The target is a DUF3168 domain-containing protein from Lactobacillales: MNDQYIFDKAYTLIQQLGIDIYTYKQMNDVDYPFIEMSNTDTDRLITKSGSIQTISLSIDIWGLASERKNITTIKSMIIDILIRNFQVKESEIEDRILTDTSTTDTLLHGVLVVPIYLN

The starting binder is a nanobody (VHH): QVQLVESGGGVVQPGRSLRLSCAASGFTSSILQMGWYRQAPGKQRELVASIIINLDIINYADSVKGRFTISRDNSKNTMYLQMNSLKPEDTAVYYCATSRRAFGTNPDYWGQGTQVTVSS

In silico complex, binder last:
Amino acid sequence: MNDQYIFDKAYTLIQQLGIDIYTYKQMNDVDYPFIEMSNTDTDRLITKSGSIQTISLSIDIWGLASERKNITTIKSMIIDILIRNFQVKESEIEDRILTDTSTTDTLLHGVLVVPIYLN
Amino acid sequence: QVQLVESGGGVVQPGRSLRLSCAASGFTSSILQMGWYRQAPGKQRELVASIIINLDIINYADSVKGRFTISRDNSKNTMYLQMNSLKPEDTAVYYCATSRRAFGTNPDYWGQGTQVTVSS
């Protein structure tokens, strides 16, 4: 089991929400909301019983500031999908919503970093 | 070919009710959002109510909340808008619209519209 397998499984499950997903940073105009899934990181933690390996899945949700309820709903559904389908400790999920004013539209940026434990 | 056909518009007195229908044909398996929009003379088209079908999420504009109810007949791929306690401010052309995206703000397909006029 590797990071590509974890990424592909998560992508497929999240895709069922019916929201556009991009695997690279989107530079062109696209309709909001959308999801970016472009990064994974692998960490190894050494414990008394051996080593524990995690793959951290980074998920970004972009939407208009006027659509905050939709962004929080999408974020919650993604978290639920991941908890139900992977070995995830909910307390370890990084979960933030930031305001982005770098464009002419004010945007909300949902940031999720989800450590997934390998077997 | 996708077609959206609205019906049920008309002229009514304030306080009365109308029920709009939207029949979708052509393809049904790719519709994830259906909604009602309206446009009054000299104004921009605005969302009235929507259903995100795959997630069963319903949204209403604040101006119609509590008075209008959106619903679907799953067996016929038909959407309805029950409009109660109509006000002169509800006078507009009402459009049915659909999207292939669950949360998109720009519908892919539009109907031709049905006139609703609320006047004494």
């Amino acid at each position: 089991m590797n990071d590509q397998y974890i990424f592909d499984k998560a992508y497929t499950l999240i895709q069922q929400l019916g929201i556009d997903i991009y695997t690279y940073k989107q530079m062109n105009d696209v309709d909001y909301p959308f999801i970016e899934m472009s990064n994974t990181d692998t960490d190894r933690l050494i414990t008394k019983s051996g080593s524990i390996q995690t793959i951290s899945l980074s998920i970004d949700i972009w939407g208009l500031a006027s659509e905050r309820k939709n962004i929080t709903t999408i974020k919650s559904m993604i978290i639920d999908i991941l908890i139900r389908n992977f070995q995830v400790k909910e307390s370890e999920i990084e979960d933030r919503i930031l305001t982005d004013t770098s464009t002419t539209d004010t945007l909300l940026h949902g940031v999720l970093v989800v450590p997934i434990y390998l077997n | 070919q996708v077609q959206l056909v609205e019906s049920g518009g008309g002229v009514v007195q304030p306080g009365r009710s109308l029920r709009l229908s939207c029949a979708a044909s052509g393809f049904t398996s790719s519709i994830l959002q259906m909604g009602w929009y309206r446009q009054a003379p000299g104004k921009q088209r605005e969302l009235v109510a929507s259903i995100i079908i795959n997630l069963d999420i319903i949204n209403y504009a604040d101006s119609v909340k509590g008075r209008f109810t959106i619903s679907r007949d799953n067996s016929k791929n038909t959407m309805y808008l029950q409009m109660n306690s109509l006000k002169p401010e509800d006078t507009a052309v009402y459009y049915c619209a659909t999207s292939r995206r669950a949360f998109g703000t720009n519908p892919d397909y539009w109907g031709q519209g049905t006139q609703v006029t609320v006047s004494s």

The site combines helical target residues, including Leu17, Thr73, Ile74 and Met77, with loops at Gly18 to Asp20 and Asp31 to Pro33. It offers a hydrophobic surface, accessible backbone and acidic side chains, which the nanobody meets mainly through CDR2 and CDR3. Numbering is sequential along each chain and follows no antibody scheme. All structures and changes in binding described here are computed, not measured. Each design is made from, and compared with, the best so far, called the incumbent.

## Design 1: Ile57Tyr/Arg101Lys

Binder Ile57 in CDR2 grazes target Thr73, while Arg101 in CDR3 lies against target Asp20 and forms a salt bridge with Asp31. The double mutation is expected to enhance affinity and is carried forward. Tyr57 packs against Thr73, Lys101 pairs with both aspartates, and binder Leu55 and Asn59 gain contacts with target Leu17 and Lys69, respectively. Fuller packing or better charge pairing could be responsible.

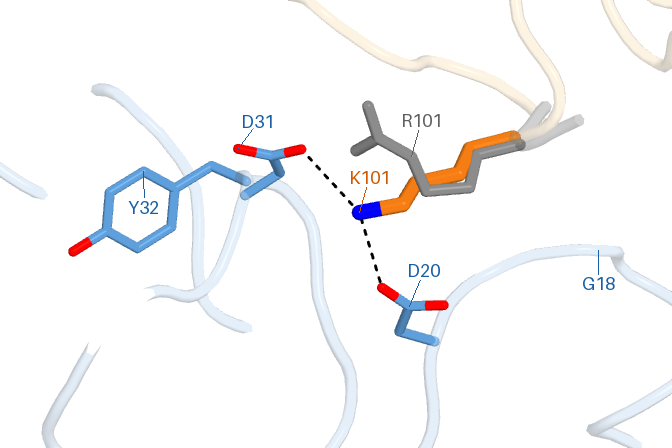
Arg101Lys, with the old side chain in gray, the new one in orange, and target Gly18, Asp20, Asp31 and Tyr32 in blue. Only one of the repeated predictions is pictured each time, with dashes for its possible hydrogen bonds; the text counts only contacts that most of the models share.

## Design 2: Asn54His/Tyr57Ile/Lys101Arg/Ala102Ser

Besides reversing the previous mutations, this design replaces Asn54, which hydrogen-bonds to the backbone of target Gln16 and Leu17, and Ala102, whose backbone bonds to that of target Gly18. It ranks far worse, with no reliable binding pose. Since the starting binder accommodates Ile57 and Arg101, suspicion falls on His54, Ser102 or both.

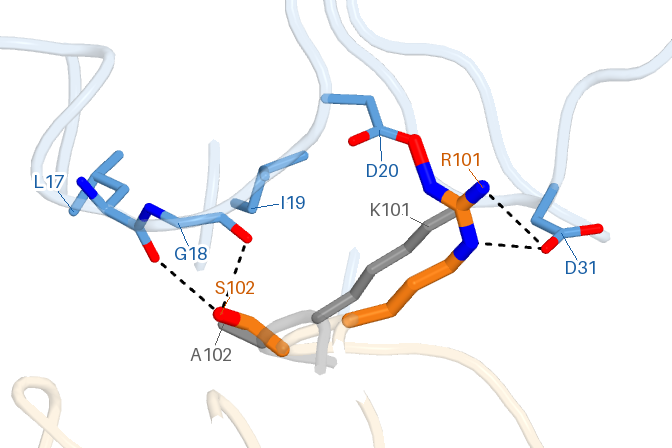
Lys101Arg and Ala102Ser beside target Gly18, Asp20 and Asp31.

## Design 3: Phe103Leu

Phe103 in CDR3 sits among target Ile19, Pro33, Asn70, Thr73, Ile74 and Met77. The calculation strongly disfavors leucine here and cannot place the binder with confidence. Although hydrophobic, leucine probably lacks the size and flat face to fill this pocket.

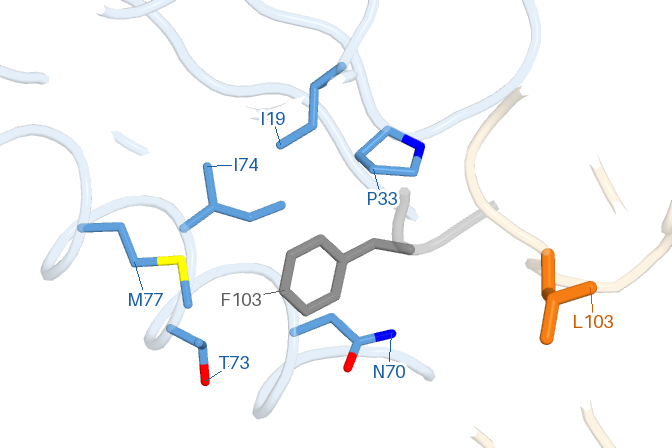
Phe103Leu laid onto the earlier pose, among target Ile19, Pro33, Ile74 and Met77.

## Design 4: Leu32Ile/Leu55Pro/Asn59Met/Phe103Ile

Binder Leu32 in CDR1 touches target Gly18, Leu55 covers target Leu17 and Met77, Asn59 hydrogen-bonds to target Lys69, and Phe103 occupies the pocket. Replacing all four is expected to reduce affinity sharply. No dependable complex emerges; losing the ring may suffice, though proline could also distort CDR2.

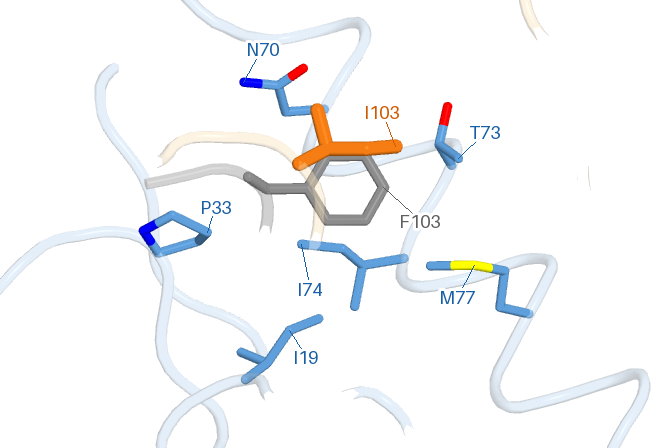
Phe103Ile with target Ile19, Pro33, Ile74 and Met77.

## Design 5: Asn54Asp

The amide of binder Asn54 bonds to the target backbone at Gln16 and Leu17. Aspartate, despite its similar shape, ranks far worse and leaves the pose uncertain. It cannot donate hydrogen bonds to backbone carbonyls, which is a likely explanation.

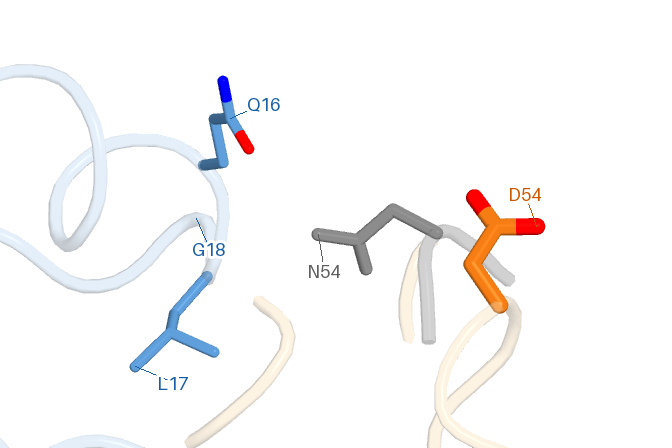
Asn54Asp next to target Gln16, Leu17 and Gly18.

## Design 6: Leu32Trp/Asn54Tyr/Leu55Tyr/Asn59Glu

Aromatic residues replace three binder side chains lying along target Gln16 to Gly18, and glutamate replaces the partner of target Lys69. The combination is heavily disfavored. Without a credible pose, crowding and loss of the Asn54 bonds are only plausible causes.

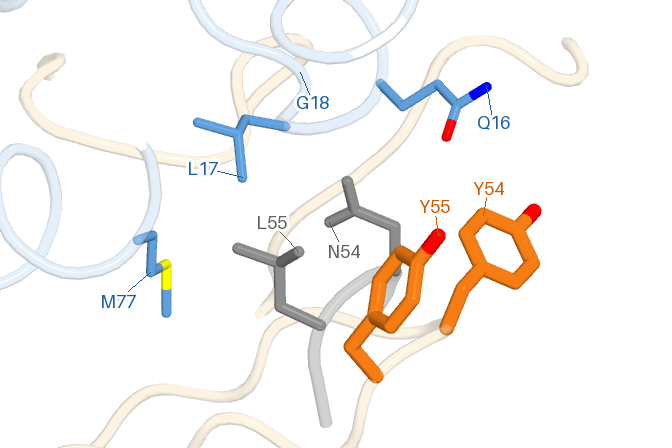
Leu55Tyr and Asn54Tyr laid onto the earlier pose, near target Gln16, Leu17, Gly18 and Met77.

## Design 7: Gly104Ala

Gly104 in CDR3 only brushes target Tyr32 and Pro33. Alanine is favored by the calculation and joins the incumbent. Its own contact stays marginal, but neighboring Thr105 gains a backbone-to-backbone hydrogen bond with target Tyr32 and another bond to Glu67. The methyl group may act indirectly, by restraining a flexible loop.

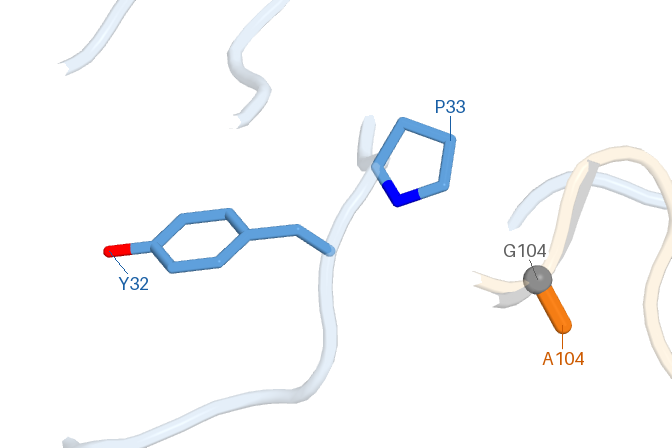
Gly104Ala beside target Tyr32 and Pro33.

## Design 8: Thr105Tyr

Binder Thr105 hydrogen-bonds to target Glu67 and the Tyr32 backbone. Tyrosine leaves predicted affinity essentially unchanged and is not retained. It packs against target Leu64 and Glu67, which perhaps offsets the hydrogen bonds it gives up.

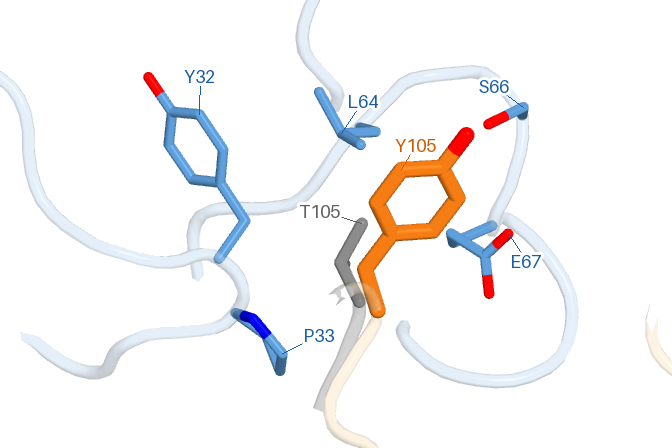
Thr105Tyr with target Tyr32, Leu64 and Glu67.

## Design 9: Leu32His/Leu55Thr

Binder Leu32 rests on target Gly18, and Leu55 on target Leu17 and Met77. The more polar pair ranks far worse. His32 still meets Gly18, but Thr55 scarcely reaches its partners, and binder Asn54 and Thr105 lose hydrogen bonds. Reduced hydrophobic cover at position 55 may loosen the interface, although neither mutation is tested alone.

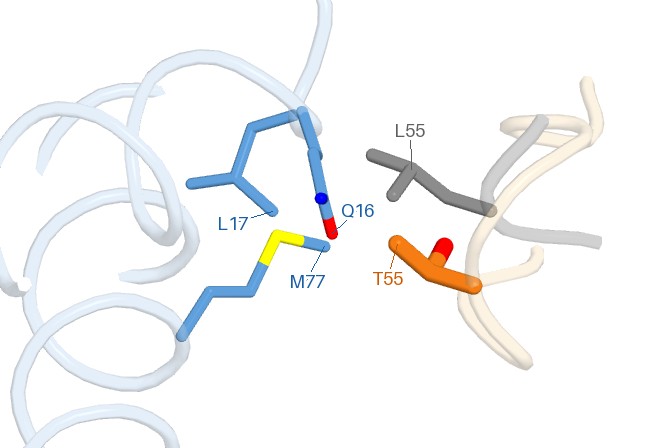
Leu55Thr near target Gln16, Leu17 and Met77.

## Design 10: Tyr57Ala

In the incumbent, Tyr57 leans on target Thr73 and Met77. Truncating it is expected to reduce affinity. Alanine makes no persistent contact, presumably because it is too short to reach the helix.

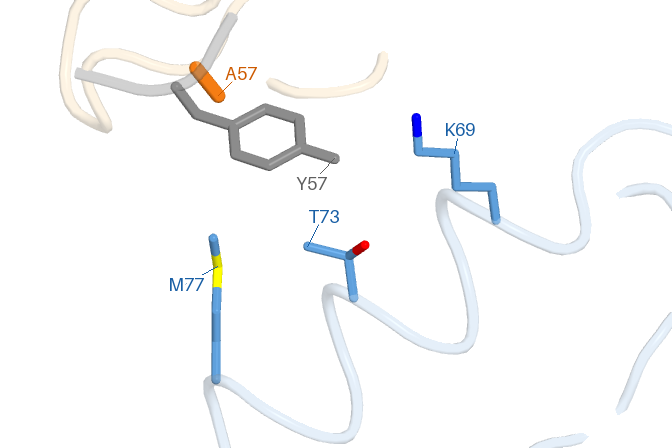
Tyr57Ala opposite target Lys69, Thr73 and Met77.

## Design 11: Ala104Met

Binder Ala104 lies just within reach of target Tyr32 and Pro33. Methionine is strongly disfavored. It contacts target Asp31, while binder Lys101 loses its salt bridge there and Thr105 its bonds to the target Tyr32 backbone. A long side chain seems to displace its neighbors.

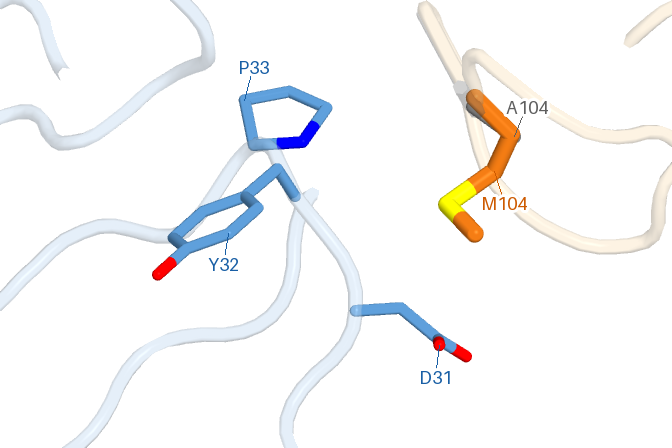
Ala104Met beside target Asp31, Tyr32 and Pro33.

## Design 12: Asn54Thr/Tyr57Trp/Asn59Asp/Phe103Met

These mutations alter the binder's backbone-binding Asn54, its pocket-filling Phe103, and the residues facing target Lys69, Thr73 and Met77. The design ranks far below the incumbent and has no trustworthy pose. This fits the sensitivity already seen at positions 54 and 103, but isolates neither.

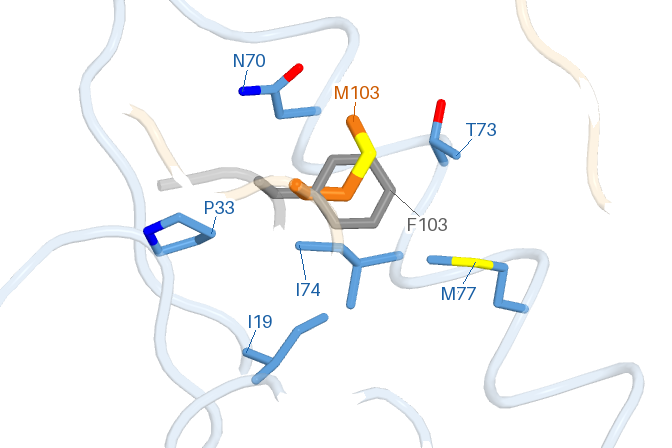
Phe103Met among target Ile19, Pro33, Ile74 and Met77.

## Design 13: Leu32Lys

Binder Leu32 packs against target Gly18. With lysine, affinity is expected to fall. The Gly18 contact survives, but binder Thr105 loses its backbone-to-backbone bond with target Tyr32, an indirect effect that the local contacts do not explain.

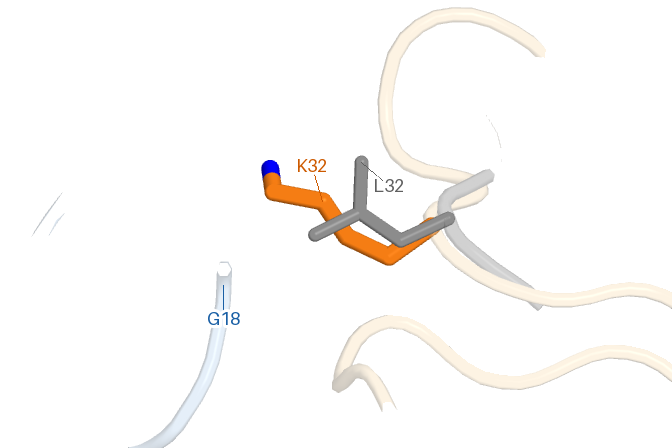
Leu32Lys next to target Gly18.

## Design 14: Asp56Gly/Tyr57Leu/Asn59Gln/Lys101Arg

Binder Asp56 has no lasting contact, Tyr57 covers target Thr73 and Met77, Asn59 bonds to target Lys69, and Lys101 bridges target Asp20 and Asp31. The design ranks better and becomes the incumbent. Gly56 stays clear of the target, Leu57 only skims Thr73, and Gln59 bonds to target Asn70. Arg101 touches both aspartates, forms a salt bridge with Asp31 and bonds to the target Tyr32 backbone. The new hydrogen bonds or a freer CDR2 may outweigh the lost packing, but no single mutation can be credited.

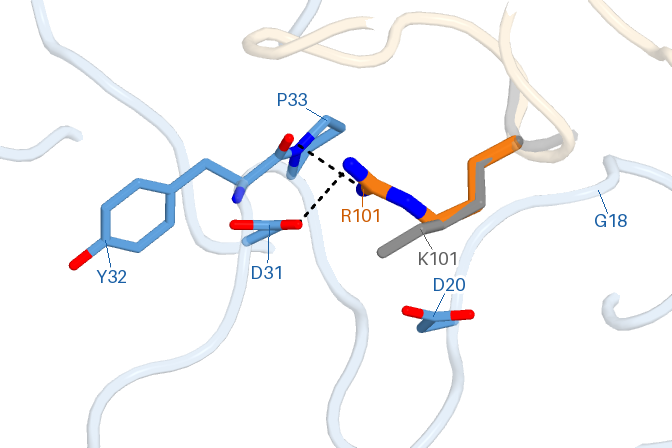
Lys101Arg with target Asp20, Asp31 and Tyr32.

## Design 15: Leu55Tyr/Leu57Ile

Binder Leu55 sits on target Leu17 and Met77, with Leu57 at the edge of target Thr73. The calculation strongly disfavors this pair of mutations. Tyr55 keeps both partners and Ile57 reaches Met77, yet binder Asn54 and Arg101 lose their bonds to the target backbone. The larger ring may push Asn54 out of position.

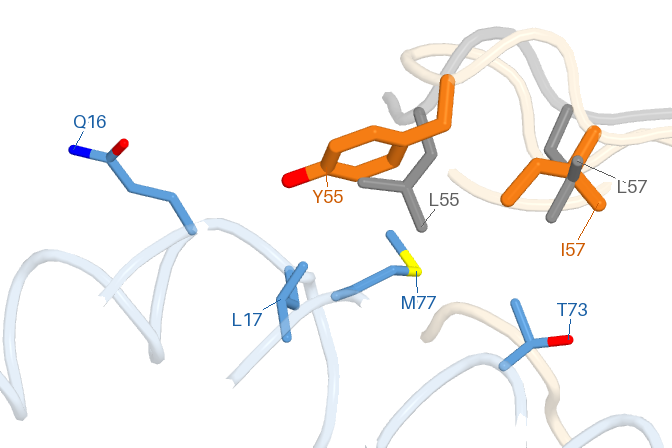
Leu55Tyr and Leu57Ile near target Gln16, Leu17, Thr73 and Met77.

## Design 16: Ala102Val/Phe103Thr

Binder Ala102 pairs with the backbone of target Gly18, beside Phe103 in its pocket. Two branched replacements are expected to reduce affinity greatly, and no convincing pose is found. Small, polar threonine probably leaves the pocket underfilled, and valine may crowd Gly18.

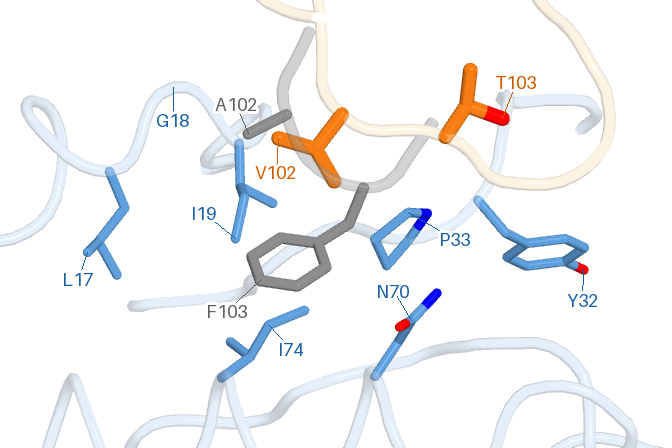
Phe103Thr and Ala102Val laid onto the earlier pose, with target Gly18, Ile19, Pro33 and Ile74.

## Design 17: Leu32Tyr/Arg101His

Binder Leu32 contacts target Gly18, while Arg101 engages target Asp20, Asp31 and Tyr32. This design ranks far worse. The new tyrosine keeps the Gly18 contact, but His101 touches and hydrogen-bonds only Asp20, and binder Thr105 loses its backbone-to-backbone bond. Shorter and largely uncharged, histidine probably cannot replace the salt bridge, though the tyrosine may contribute.

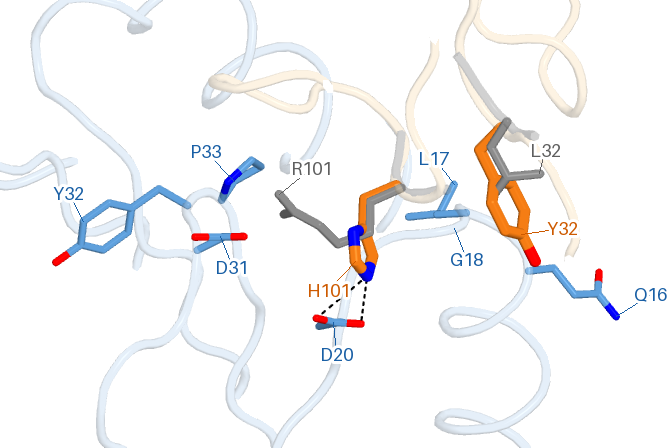
Arg101His and Leu32Tyr with target Gly18, Asp20, Asp31 and Tyr32.

## What the target asks of a binder

Design 14 is the best overall and ranks far better than the start, from which it differs by Asp56Gly/Ile57Leu/Asn59Gln/Gly104Ala. Its predicted interface is confident, although binder Lys65 lies near the like charge of target Lys69.

Its sequence is: QVQLVESGGGVVQPGRSLRLSCAASGFTSSILQMGWYRQAPGKQRELVASIIINLGLIQYADSVKGRFTISRDNSKNTMYLQMNSLKPEDTAVYYCATSRRAFATNPDYWGQGTQVTVSS

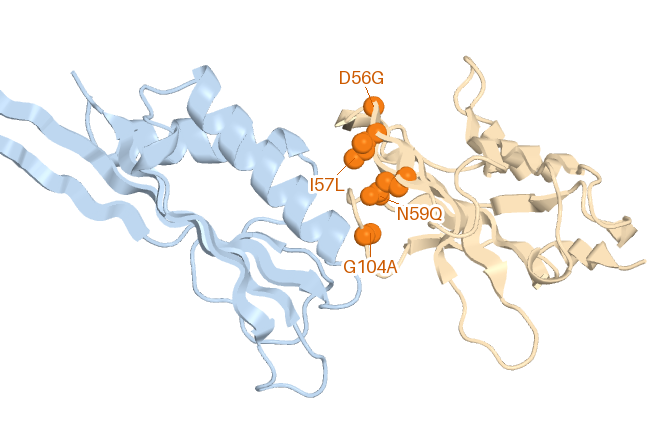
The final complex, with the target in pale blue, the binder in pale orange and side chains that differ from the start as orange spheres.

The predictions favor a binder anchored by Phe103 in the largely hydrophobic pocket and by the neutral amide of Asn54 against the target backbone. Even conservative single mutations at these positions are strongly disfavored. Around them, the calculation prefers a long cationic residue at 101 facing the target's aspartates, and alanine at 104, which appears to help Thr105 form its hydrogen bonds. Leucine is preferred at 32 and, on the evidence of combined mutations only, leucine at 55 and alanine at 102.

There is more latitude at binder position 105, where threonine and tyrosine rank alike, and favored designs carry tyrosine or leucine at 57 and either amide at 59. The predictions argue against shrinking 103, cutting 57 back to alanine, placing an acid at 54 or lysine at 32, and adding bulk at 104 or probably 55, where larger side chains coincide with the loss of their neighbors' bonds to the target backbone.